# Editing a nanobody against an antibiotic biosynthesis monooxygenase

The target is an antibiotic biosynthesis monooxygenase from a Pseudonocardiales bacterium.

Target sequence: MTNDHEVVDQAVVVIAHYRAQEGAEDTVAALLAEYSGLVRAEPGCAAFSAHQAYEDPREFVLCERYRDRTAFDQHCTSPHYLSIARDRIRPLLDRRDVTLYKGTLEP

The binder, a 123-residue nanobody numbered sequentially along its chain, starts as: QVKLEESGGGSVQAGGSLRLSCAASGHLPSNYVMGWFRQVPGKEREGVARINVRTGSTWYADSVRDRFTISQDNAKNTVYLQMNSLKLEDTAIYYCTLVNFPPNKRGPAEVVWGQGTQVTVSS

In silico complex, binder last:
């Protein structure tokens, strides 16, 4: 009998930087607040937070963590991702930079 | 409510040109931005170009910057995307968008999407 249990952090960490179009910053903030609650309710979401920069109201950072790649893929096809993030937030942005990272390297 | 009517898509050989049109109608605001997103097969939608119809200010994605030109005809509430030097990777569904910025912050900015038009570039 073979036992191949390996404990591996399979998390997908996402850091996203958004720059809202001039005049859209309050709308983006409100949409991100609504979106955050829906993403946190996903079974595969371990963490999601969105933050507006102190010195530039048009700049935002999103810090996200999904249990594994399957959870991240399910997030990207979820109704709230498509309707809020893709269709309502993204057209309000001047810039959207999204980078995926592996989970924590070491404590 | 705002409606968008897209036209101008089709098929063209690489190196060719196409012009997309998007006409806005309905309750149009005094300050809005129009533009295009596209969805390349197997990829997420990406912004292509936009124009603030009040100021004339434009933006272009790096991948299209020197090949595509967005312009407007304010009398017709229409924007055009002139696509020159088309490449295979420009093959996508192109969606017109309109962002409505209510004056004096009397409500949130709103986004309207068109139905999309196919652009196919072949070698």
């Amino acid at each position: 009998m073979t036992n191949d249990h390996e404990v591996v952090d399979q998390a997908v960490v996402v850091i996203a930087h958004y720059r809202a179009q001039e005049g859209a910053e309050d709308t983006v903030a409100a949409l991100l607040a609504e979106y955050s609650g829906l993403v946190r309710a996903e079974p595969g979401c371990a963490a999601f937070s969105a933050h507006q920069a102190y010195e530039d109201p048009r700049e935002f950072v999103l810090c996200e963590r999904y249990r594994d790649r399957t959870a991240f893929d399910q997030h990207c096809t979820s109704p709230h991702y498509l309707s809020i993030a893709r269709d309502r937030i993204r057209p309000l942005l001047d810039r959207r930079d999204v980078t995926l990272y592996k989970g924590t390297l070491e404590p | 409510q705002v409606k968008l009517e897209e036209s101008g898509g089709g098929s063209v050989q690489a190196g060719g040109s196409l012009r997309l049109s998007c006409a806005a109608s309905g309750h149009l605001p005094s300050n809005y931005v129009m533009g295009w997103f596209r969805q390349v097969p197997g990829k997420e939608r990406e912004g292509v170009a936009r124009i603030n119809v009040r100021t004339g200010s434009t933006w272009y994605a790096d991948s299209v910057r020197d090949r595509f030109t967005i312009s407007q005809d304010n009398a017709k509430n229409t924007v055009y995307l002139q696509m020159n030097s088309l490449k295979l990777e420009d093959t996508a569904i192109y969606y017109c968008t309109l962002v409505n910025f209510p004056p004096n912050k009397r409500g949130p900015a709103e986004v309207v999407w068109g139905q999309g038009t196919q652009v196919t570039v072949s070698s």

The target site joins two segments. One runs from Gln21 through Gly23 and Ala24 to Thr27; the other offers nonpolar Pro91 and Leu92, flanked by charged Arg86, Asp87, Arg90 and Asp94. The nanobody meets them with CDR3, one CDR2 arginine and a patch of framework.

All structures and binding outcomes here are computed, not measured. Each mutant is built on, and compared with, the baseline, meaning the best design so far.

## Mutant 1

The edits are Arg50 to His, Ala109 to His and Val111 to Arg. Arg50, in CDR2, packs on target Gln21, hydrogen-bonds to the Leu93 backbone and forms a salt bridge with Asp94. In CDR3, Ala109 touches target Thr27, hydrogen-bonding through its own backbone, and Val111 rests on target Pro91 and Leu92.

If these edits are introduced, predicted binding weakens sharply. No reliable pose emerges. Histidine may fall short of Asp94, and arginine probably suits the nonpolar patch poorly.

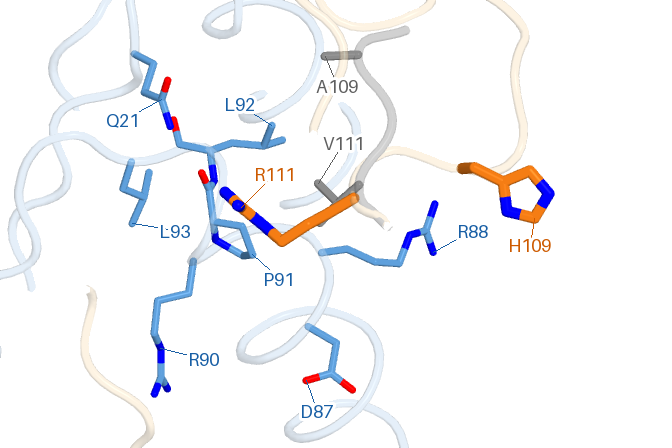
Val111 to Arg and Ala109 to His on the baseline pose near target Pro91 and Leu92, with old side chains gray, new ones orange and target residues blue. Here and below, any dashes link polar atoms that lie close in one sampled model; some don't hold up in repeat predictions, and the text doesn't count them.

## Mutant 2

Val33 to Ser alters a CDR1 residue that grazes target Gln21, and Phe101 to Arg replaces the CDR3 ring lying on target Gly23 and Ala24.

When both enter the baseline, modelled binding is greatly weakened. The binder's placement becomes uncertain. Glycine and alanine leave a shallow surface that plausibly suits a ring better than a flexible, charged chain.

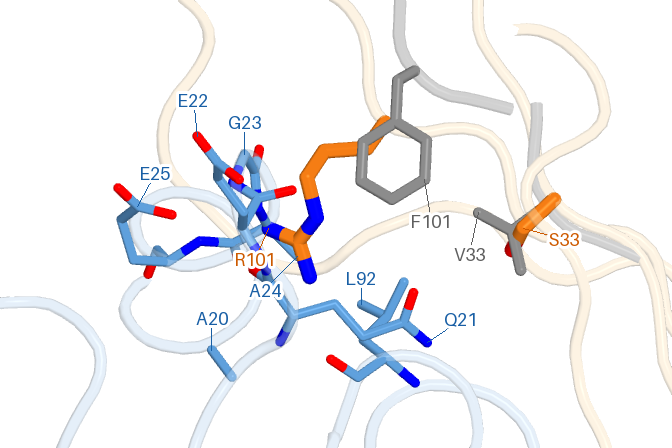
Phe101 to Arg and Val33 to Ser on the baseline pose, near target Gln21, Gly23 and Ala24.

## Mutant 3

Tyr32 to Arg in CDR1 and Thr55 to Asp in CDR2 change residues with no consistent target contact.

After these edits, the binder shows a predicted gain in affinity, and this becomes the baseline. Neither new side chain holds a contact either, so the interface does not explain the gain.

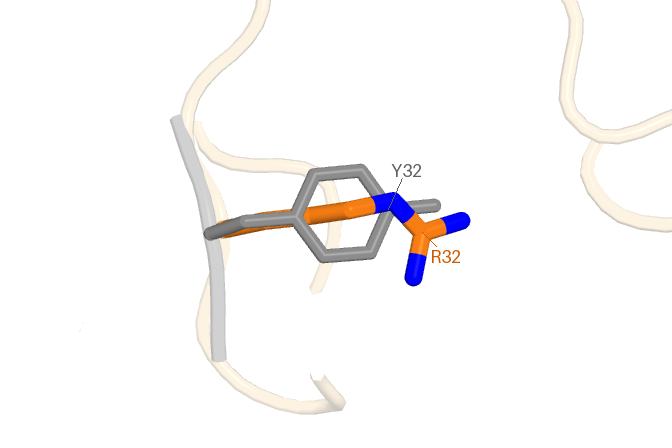
Tyr32 to Arg, with no target residue close enough to draw.

## Mutant 4

Arg32 to Tyr restores the original residue, alongside Ser57 to Arg in CDR2 and Asn100 to Asp in CDR3. None of the outgoing residues steadily touches the target.

With these in place, computed binding is far weaker. There is no dependable pose, and contacts offer no explanation; altered loop shape or charge is one possibility.

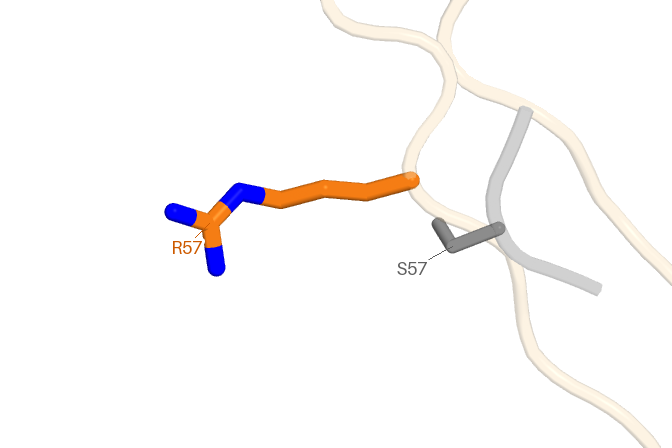
Ser57 to Arg, with no target residue within drawing range.

## Mutant 5

Arg50 to His comes with Phe101 to Gln. In this baseline, Arg50 pairs with target Asp94, and Phe101 covers target Gln21, Gly23 and Ala24.

Carrying both, the nanobody is predicted to be a much weaker binder. It finds no settled position. Losing either the charge pair or the ring's flat face could be responsible.

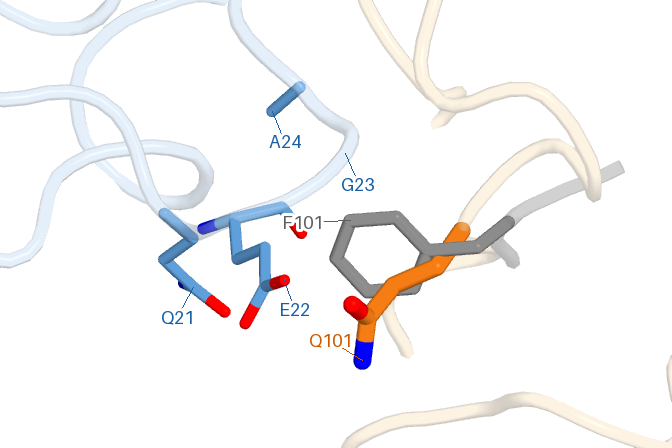
Phe101 to Gln on the baseline pose, beside target Gln21, Gly23 and Ala24.

## Mutant 6

Here the edits are Val33 to Leu, Phe101 to Asn and Lys105 to His. Val33 brushes target Gln21, CDR3's Lys105 brushes target Glu25, and Phe101 lies across target Gln21, Gly23 and Ala24.

If all three are made, predicted binding falls steeply. The complex is poorly defined. Phe101 has the most contact to lose, making the small, polar asparagine the likeliest cause.

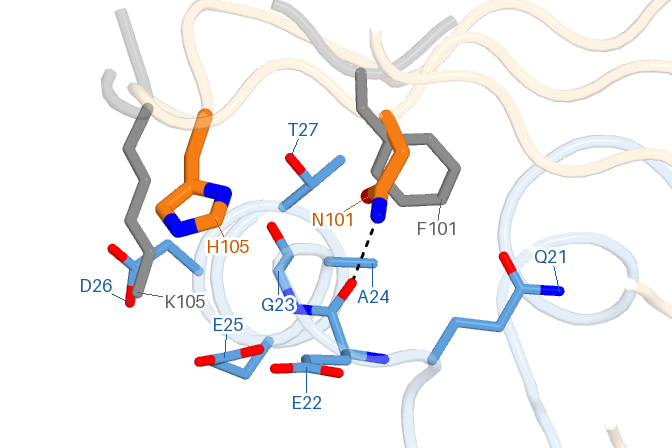
Phe101 to Asn and Lys105 to His, near target Gln21 through Thr27.

## Mutant 7

Ala109 to Ser adds a hydroxyl at the contact with target Thr27, while Val111 to Ala trims the side chain on target Pro91 and Leu92.

When these are introduced, modelled binding is severely weakened. No trustworthy pose remains. Alanine probably leaves the nonpolar patch underpacked, though serine may contribute.

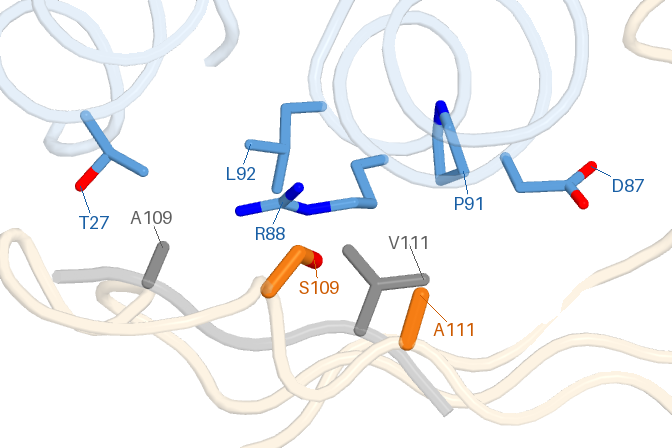
Val111 to Ala and Ala109 to Ser, with target Thr27, Pro91 and Leu92.

## Mutant 8

Arg50 to Asn and Phe101 to Ser shorten the residues that reach target Asp94 and the Gln21, Gly23 and Ala24 surface, respectively.

After this pair, the binder shows a large predicted loss in affinity. Its orientation is unresolved. Asparagine cannot form a salt bridge, and serine presumably covers little of what the ring did.

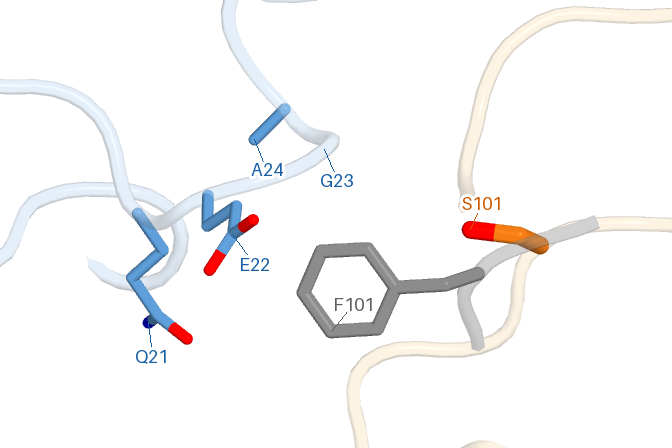
Phe101 to Ser on the baseline pose, facing target Gln21 through Ala24.

## Mutant 9

Val99 to Tyr and Lys105 to Tyr both fall in CDR3. Val99 sits on target Pro91 and Leu92, whereas Lys105 only skims target Glu25.

With two tyrosines in place, computed binding is much weaker. No convincing complex forms. The space at position 99 may be too tight for a ring.

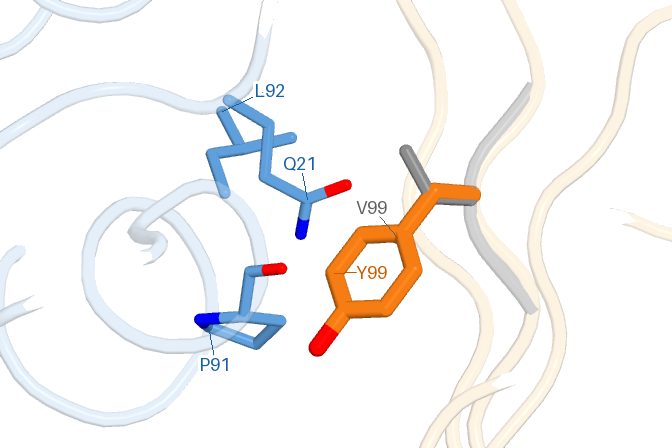
Val99 to Tyr on the baseline pose, near target Gln21, Pro91 and Leu92.

## Mutant 10

Val99 to Trp enlarges the residue on target Pro91 and Leu92, and Phe101 to Leu puts an aliphatic chain where the ring meets target Gln21, Gly23 and Ala24.

Carrying these, the design is expected to bind far more weakly. The pose is again uncertain. Both replacements are hydrophobic, which suggests that shape matters as well.

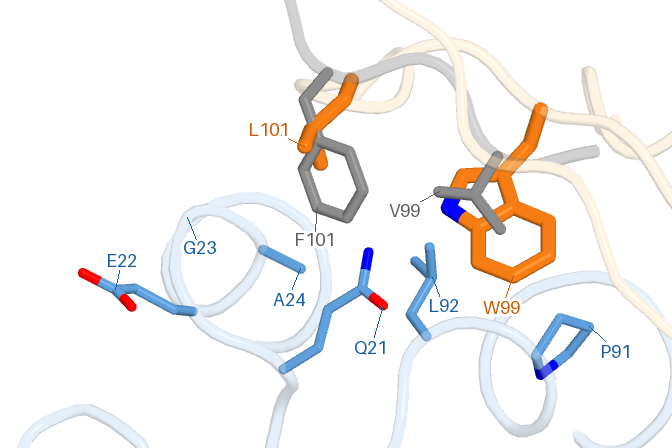
Val99 to Trp and Phe101 to Leu, with target Gln21 through Ala24, Pro91 and Leu92.

## Mutant 11

Phe101 to Tyr is paired with Ala109 to Pro. Phe101 contacts target Gln21, Gly23 and Ala24; Ala109 packs against target Thr27 and makes a backbone hydrogen bond to it.

If both are introduced, predicted binding improves, giving a new baseline. Tyr101 stays on Gly23 and Ala24 and hydrogen-bonds to Gln21. Pro109 gives up the backbone hydrogen bond but packs on both Thr27 and Leu92, and may stiffen the loop. The binder's Val33 and Arg50 also gain packing on target Gln21 and Asp94, respectively. The fit appears closer overall, but the credit cannot be divided between the edits.

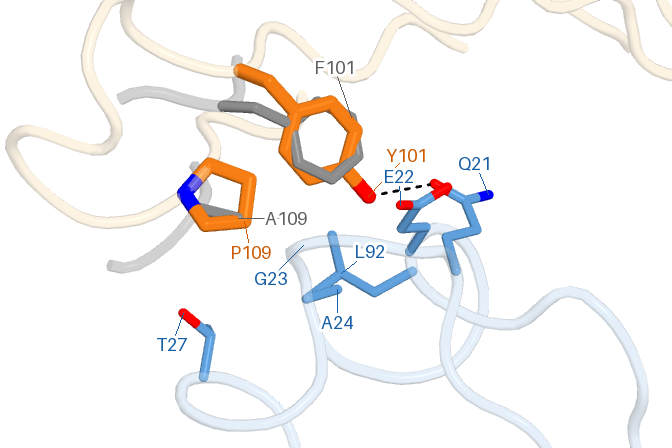
Phe101 to Tyr and Ala109 to Pro, with target Gln21, Gly23, Ala24, Thr27 and Leu92.

## Mutant 12

Arg50 to Leu changes a residue that now holds target Asp94 by packing, a salt bridge and a hydrogen bond to its backbone. Pro108 to Arg changes a CDR3 residue just grazing target Thr27.

When these enter the baseline, modelled binding drops heavily. No clear pose results. Leucine can make neither polar interaction, and losing proline may loosen CDR3.

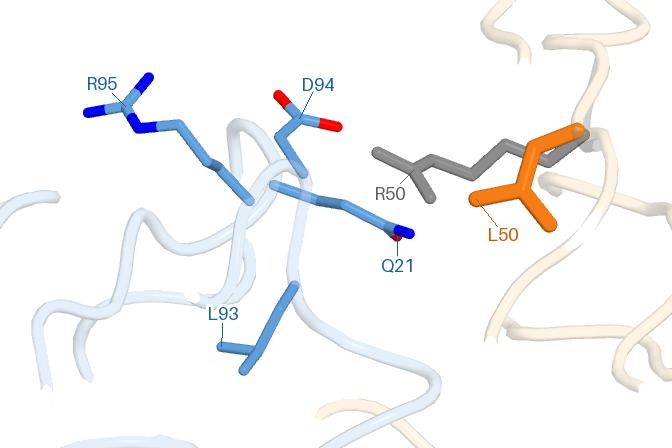
Arg50 to Leu on the baseline pose, near target Leu93, Asp94 and Arg95.

## Mutant 13

Pro29 to Ser in CDR1 joins Gly107 to Gln and Glu110 to Leu in CDR3. None of these positions keeps a contact with the target.

After the three edits, the binder shows a computed gain in affinity, and all are carried forward. The new residues make no lasting contact either, so any benefit is presumably indirect, perhaps through loop conformation.

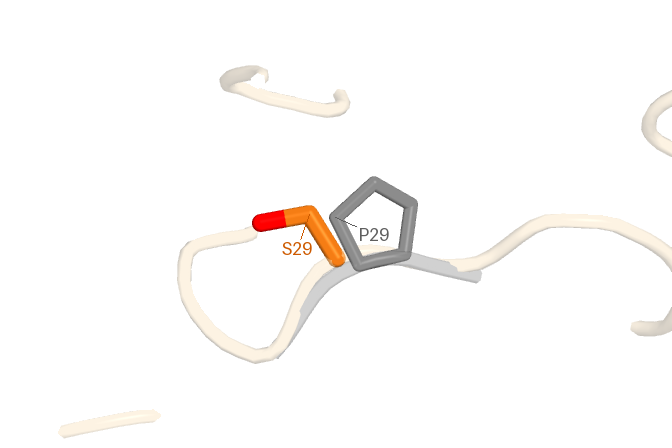
Pro29 to Ser, with no target residue near enough to show.

## Mutant 14

Val99 to Met lengthens the side chain on target Pro91 and Leu92, and Pro108 to Gly changes the residue at the fringe of target Thr27.

With both in place, predicted binding is far weaker. Yet Met99 keeps the same partners and Gly108 still grazes Thr27. The binder's Pro109 picks up target Ala24, while its Val33 loses target Gln21. These small shifts hardly explain the drop; added flexibility might.

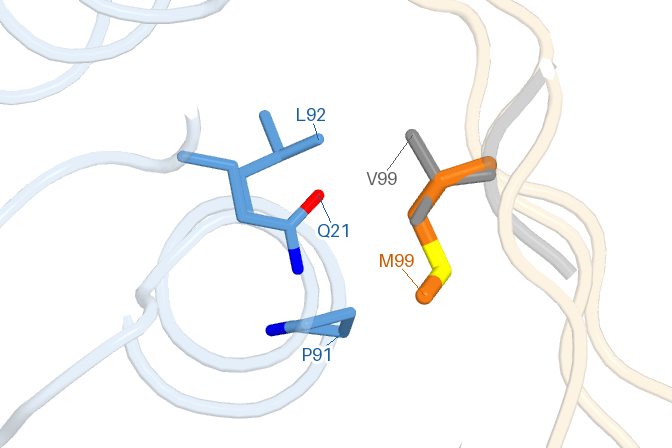
Val99 to Met, beside target Gln21, Pro91 and Leu92.

## Mutant 15

The edits are Tyr101 to Gln and Val111 to Met. Tyr101 hydrogen-bonds to target Gln21 and covers Gly23 and Ala24, while Val111 packs on target Pro91 and Leu92.

Carrying them, the nanobody is modelled as a much weaker binder. It cannot be placed reliably. Two well-fitted shapes give way to flexible chains, probably at a cost in packing.

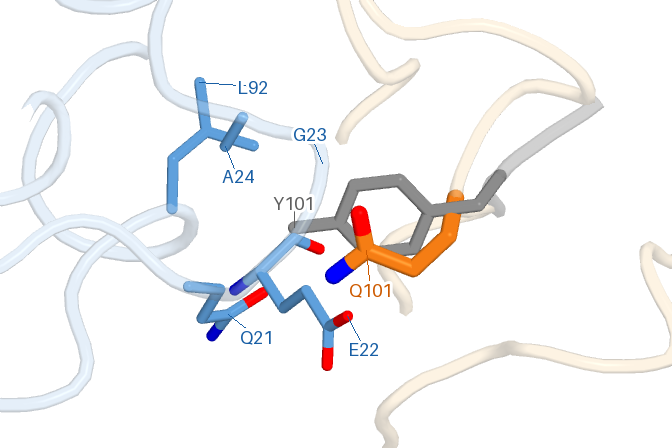
Tyr101 to Gln on the baseline pose, near target Gln21 through Ala24.

## Mutant 16

Arg50 to Lys accompanies Tyr101 to Gln. In this baseline, Arg50 packs on target Asp94 and hydrogen-bonds to its backbone; Tyr101 engages target Gln21, Gly23 and Ala24.

If these are made, predicted binding weakens greatly. Lys50 packs on Asp94, forms a salt bridge with it and hydrogen-bonds to the target's Leu93 backbone. Gln101 reaches the target's Glu22 backbone but loses the ring's packing, and the binder's Val33 leaves Gln21. Since lysine stays engaged, the missing ring is the likelier cause.

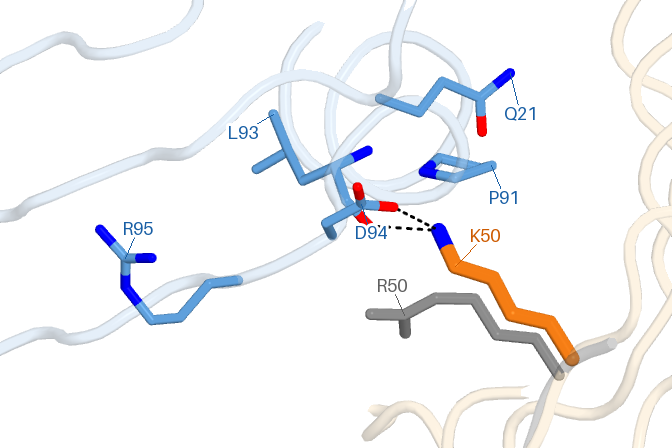
Arg50 to Lys, with target Gln21, Leu93 and Asp94.

## Mutant 17

Arg50 to Asn and Tyr101 to Thr put short polar residues at the contacts with target Asp94 and with target Gln21, Gly23 and Ala24.

When both are introduced, computed binding is drastically weakened. The nanobody adopts a different pose, with Asn50 on target Pro43 and Gln74, hydrogen-bonding to the latter, and Thr101 on target Pro79. These contacts probably reflect a lost hold on the original site.

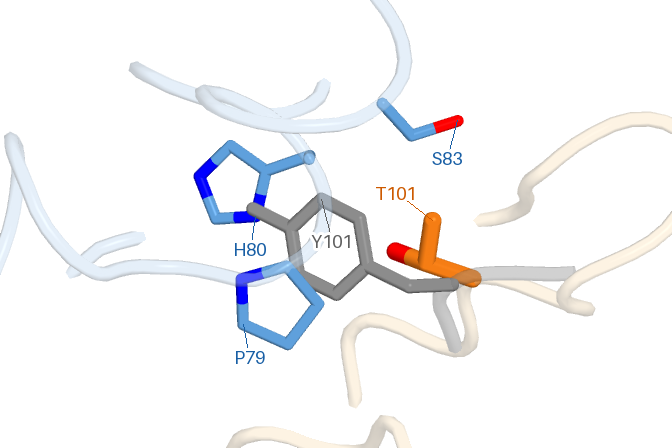
Tyr101 to Thr, with the baseline laid onto the mutant's pose near target Pro79, His80 and Ser83.

## Mutant 18

Pro109 to Phe and Val111 to Arg alter neighbors on target Leu92. Pro109 also touches target Thr27, and Val111 target Pro91.

After these edits, the binder shows a steep predicted loss in affinity. No credible pose is found. Phenylalanine may crowd the groove, while arginine brings charge to a nonpolar patch near target Arg88 and Arg90.

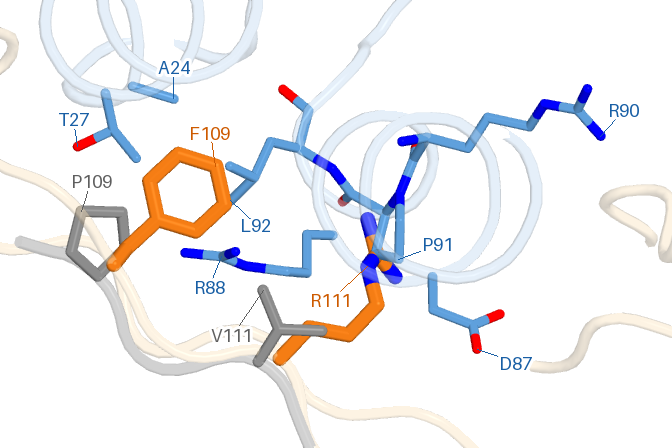
Val111 to Arg and Pro109 to Phe on the baseline pose, near target Thr27, Pro91 and Leu92.

## Mutant 19

Val33 to Gly removes the side chain packing on target Gln21, and Val99 to Gln makes the residue on target Pro91 and Leu92 polar.

With these in place, modelled binding is much weaker. Gly33 loses its contact, Gln99 retains only Leu92, and the binder's Arg50 loses its packing and hydrogen bond at target Asp94. The two valines may help seat the neighboring contacts.

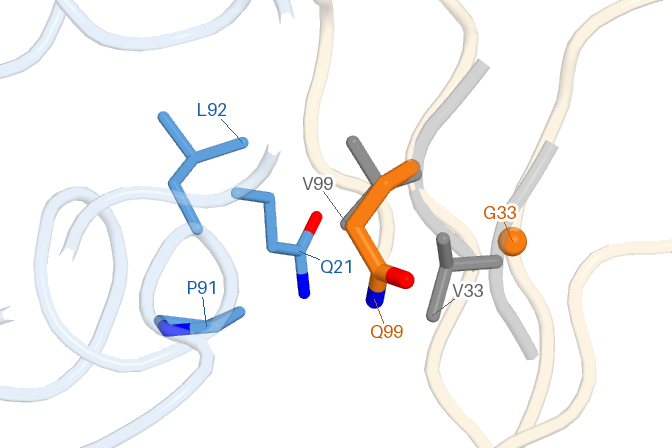
Val99 to Gln and Val33 to Gly, with target Gln21, Pro91 and Leu92.

## What this target wants

Mutant 13 is the best design, with a confidently modelled interface and far stronger predicted binding than the start. It carries Pro29 to Ser, Tyr32 to Arg, Thr55 to Asp, Phe101 to Tyr, Gly107 to Gln, Ala109 to Pro and Glu110 to Leu.

Final sequence: QVKLEESGGGSVQAGGSLRLSCAASGHLSSNRVMGWFRQVPGKEREGVARINVRDGSTWYADSVRDRFTISQDNAKNTVYLQMNSLKLEDTAIYYCTLVNYPPNKRQPPLVVWGQGTQVTVSS

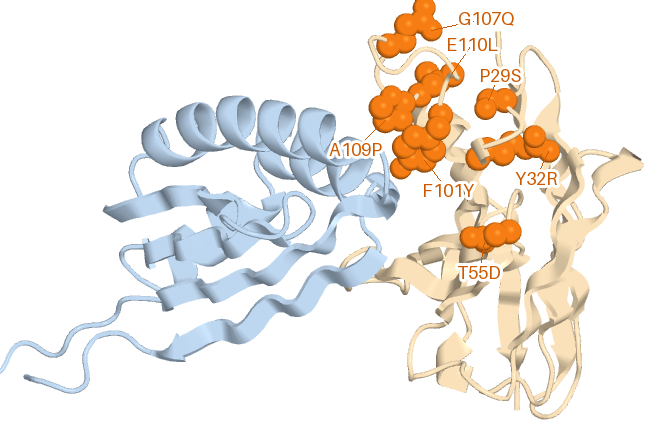
The final complex, with the target pale blue, the binder pale orange and side chains that differ from the start as orange spheres.

Because every mutant combines edits, preferences at single positions are inferences. The predictions favor compact nonpolar residues around target Pro91 and Leu92: valine at binder positions 99 and 111, and proline at 109, which also reaches target Thr27. They favor an aromatic ring at 101 over target Gly23 and Ala24, with tyrosine adding a hydrogen bond to Gln21, supported by the binder's Val33. At position 50 they favor arginine against target Asp94; lysine can reach it, but appears only in a mutant predicted to bind poorly.

The framework contacts are never edited, so their importance is untested. The binder's Phe37 packs on target Arg90 and Pro91, and its Trp113 on Asp87 and Pro91. Its Glu44 pairs with target Arg90 and hydrogen-bonds to Tyr81, while its Arg45 pairs with target Asp87 despite lying close to Arg86.

Loop positions off the interface can shift predicted binding either way. At the interface, the predictions argue against removing the ring at 101, putting short or uncharged residues at 50, adding bulk at 109, or changing the size or polarity of the valines that cover target Pro91 and Leu92.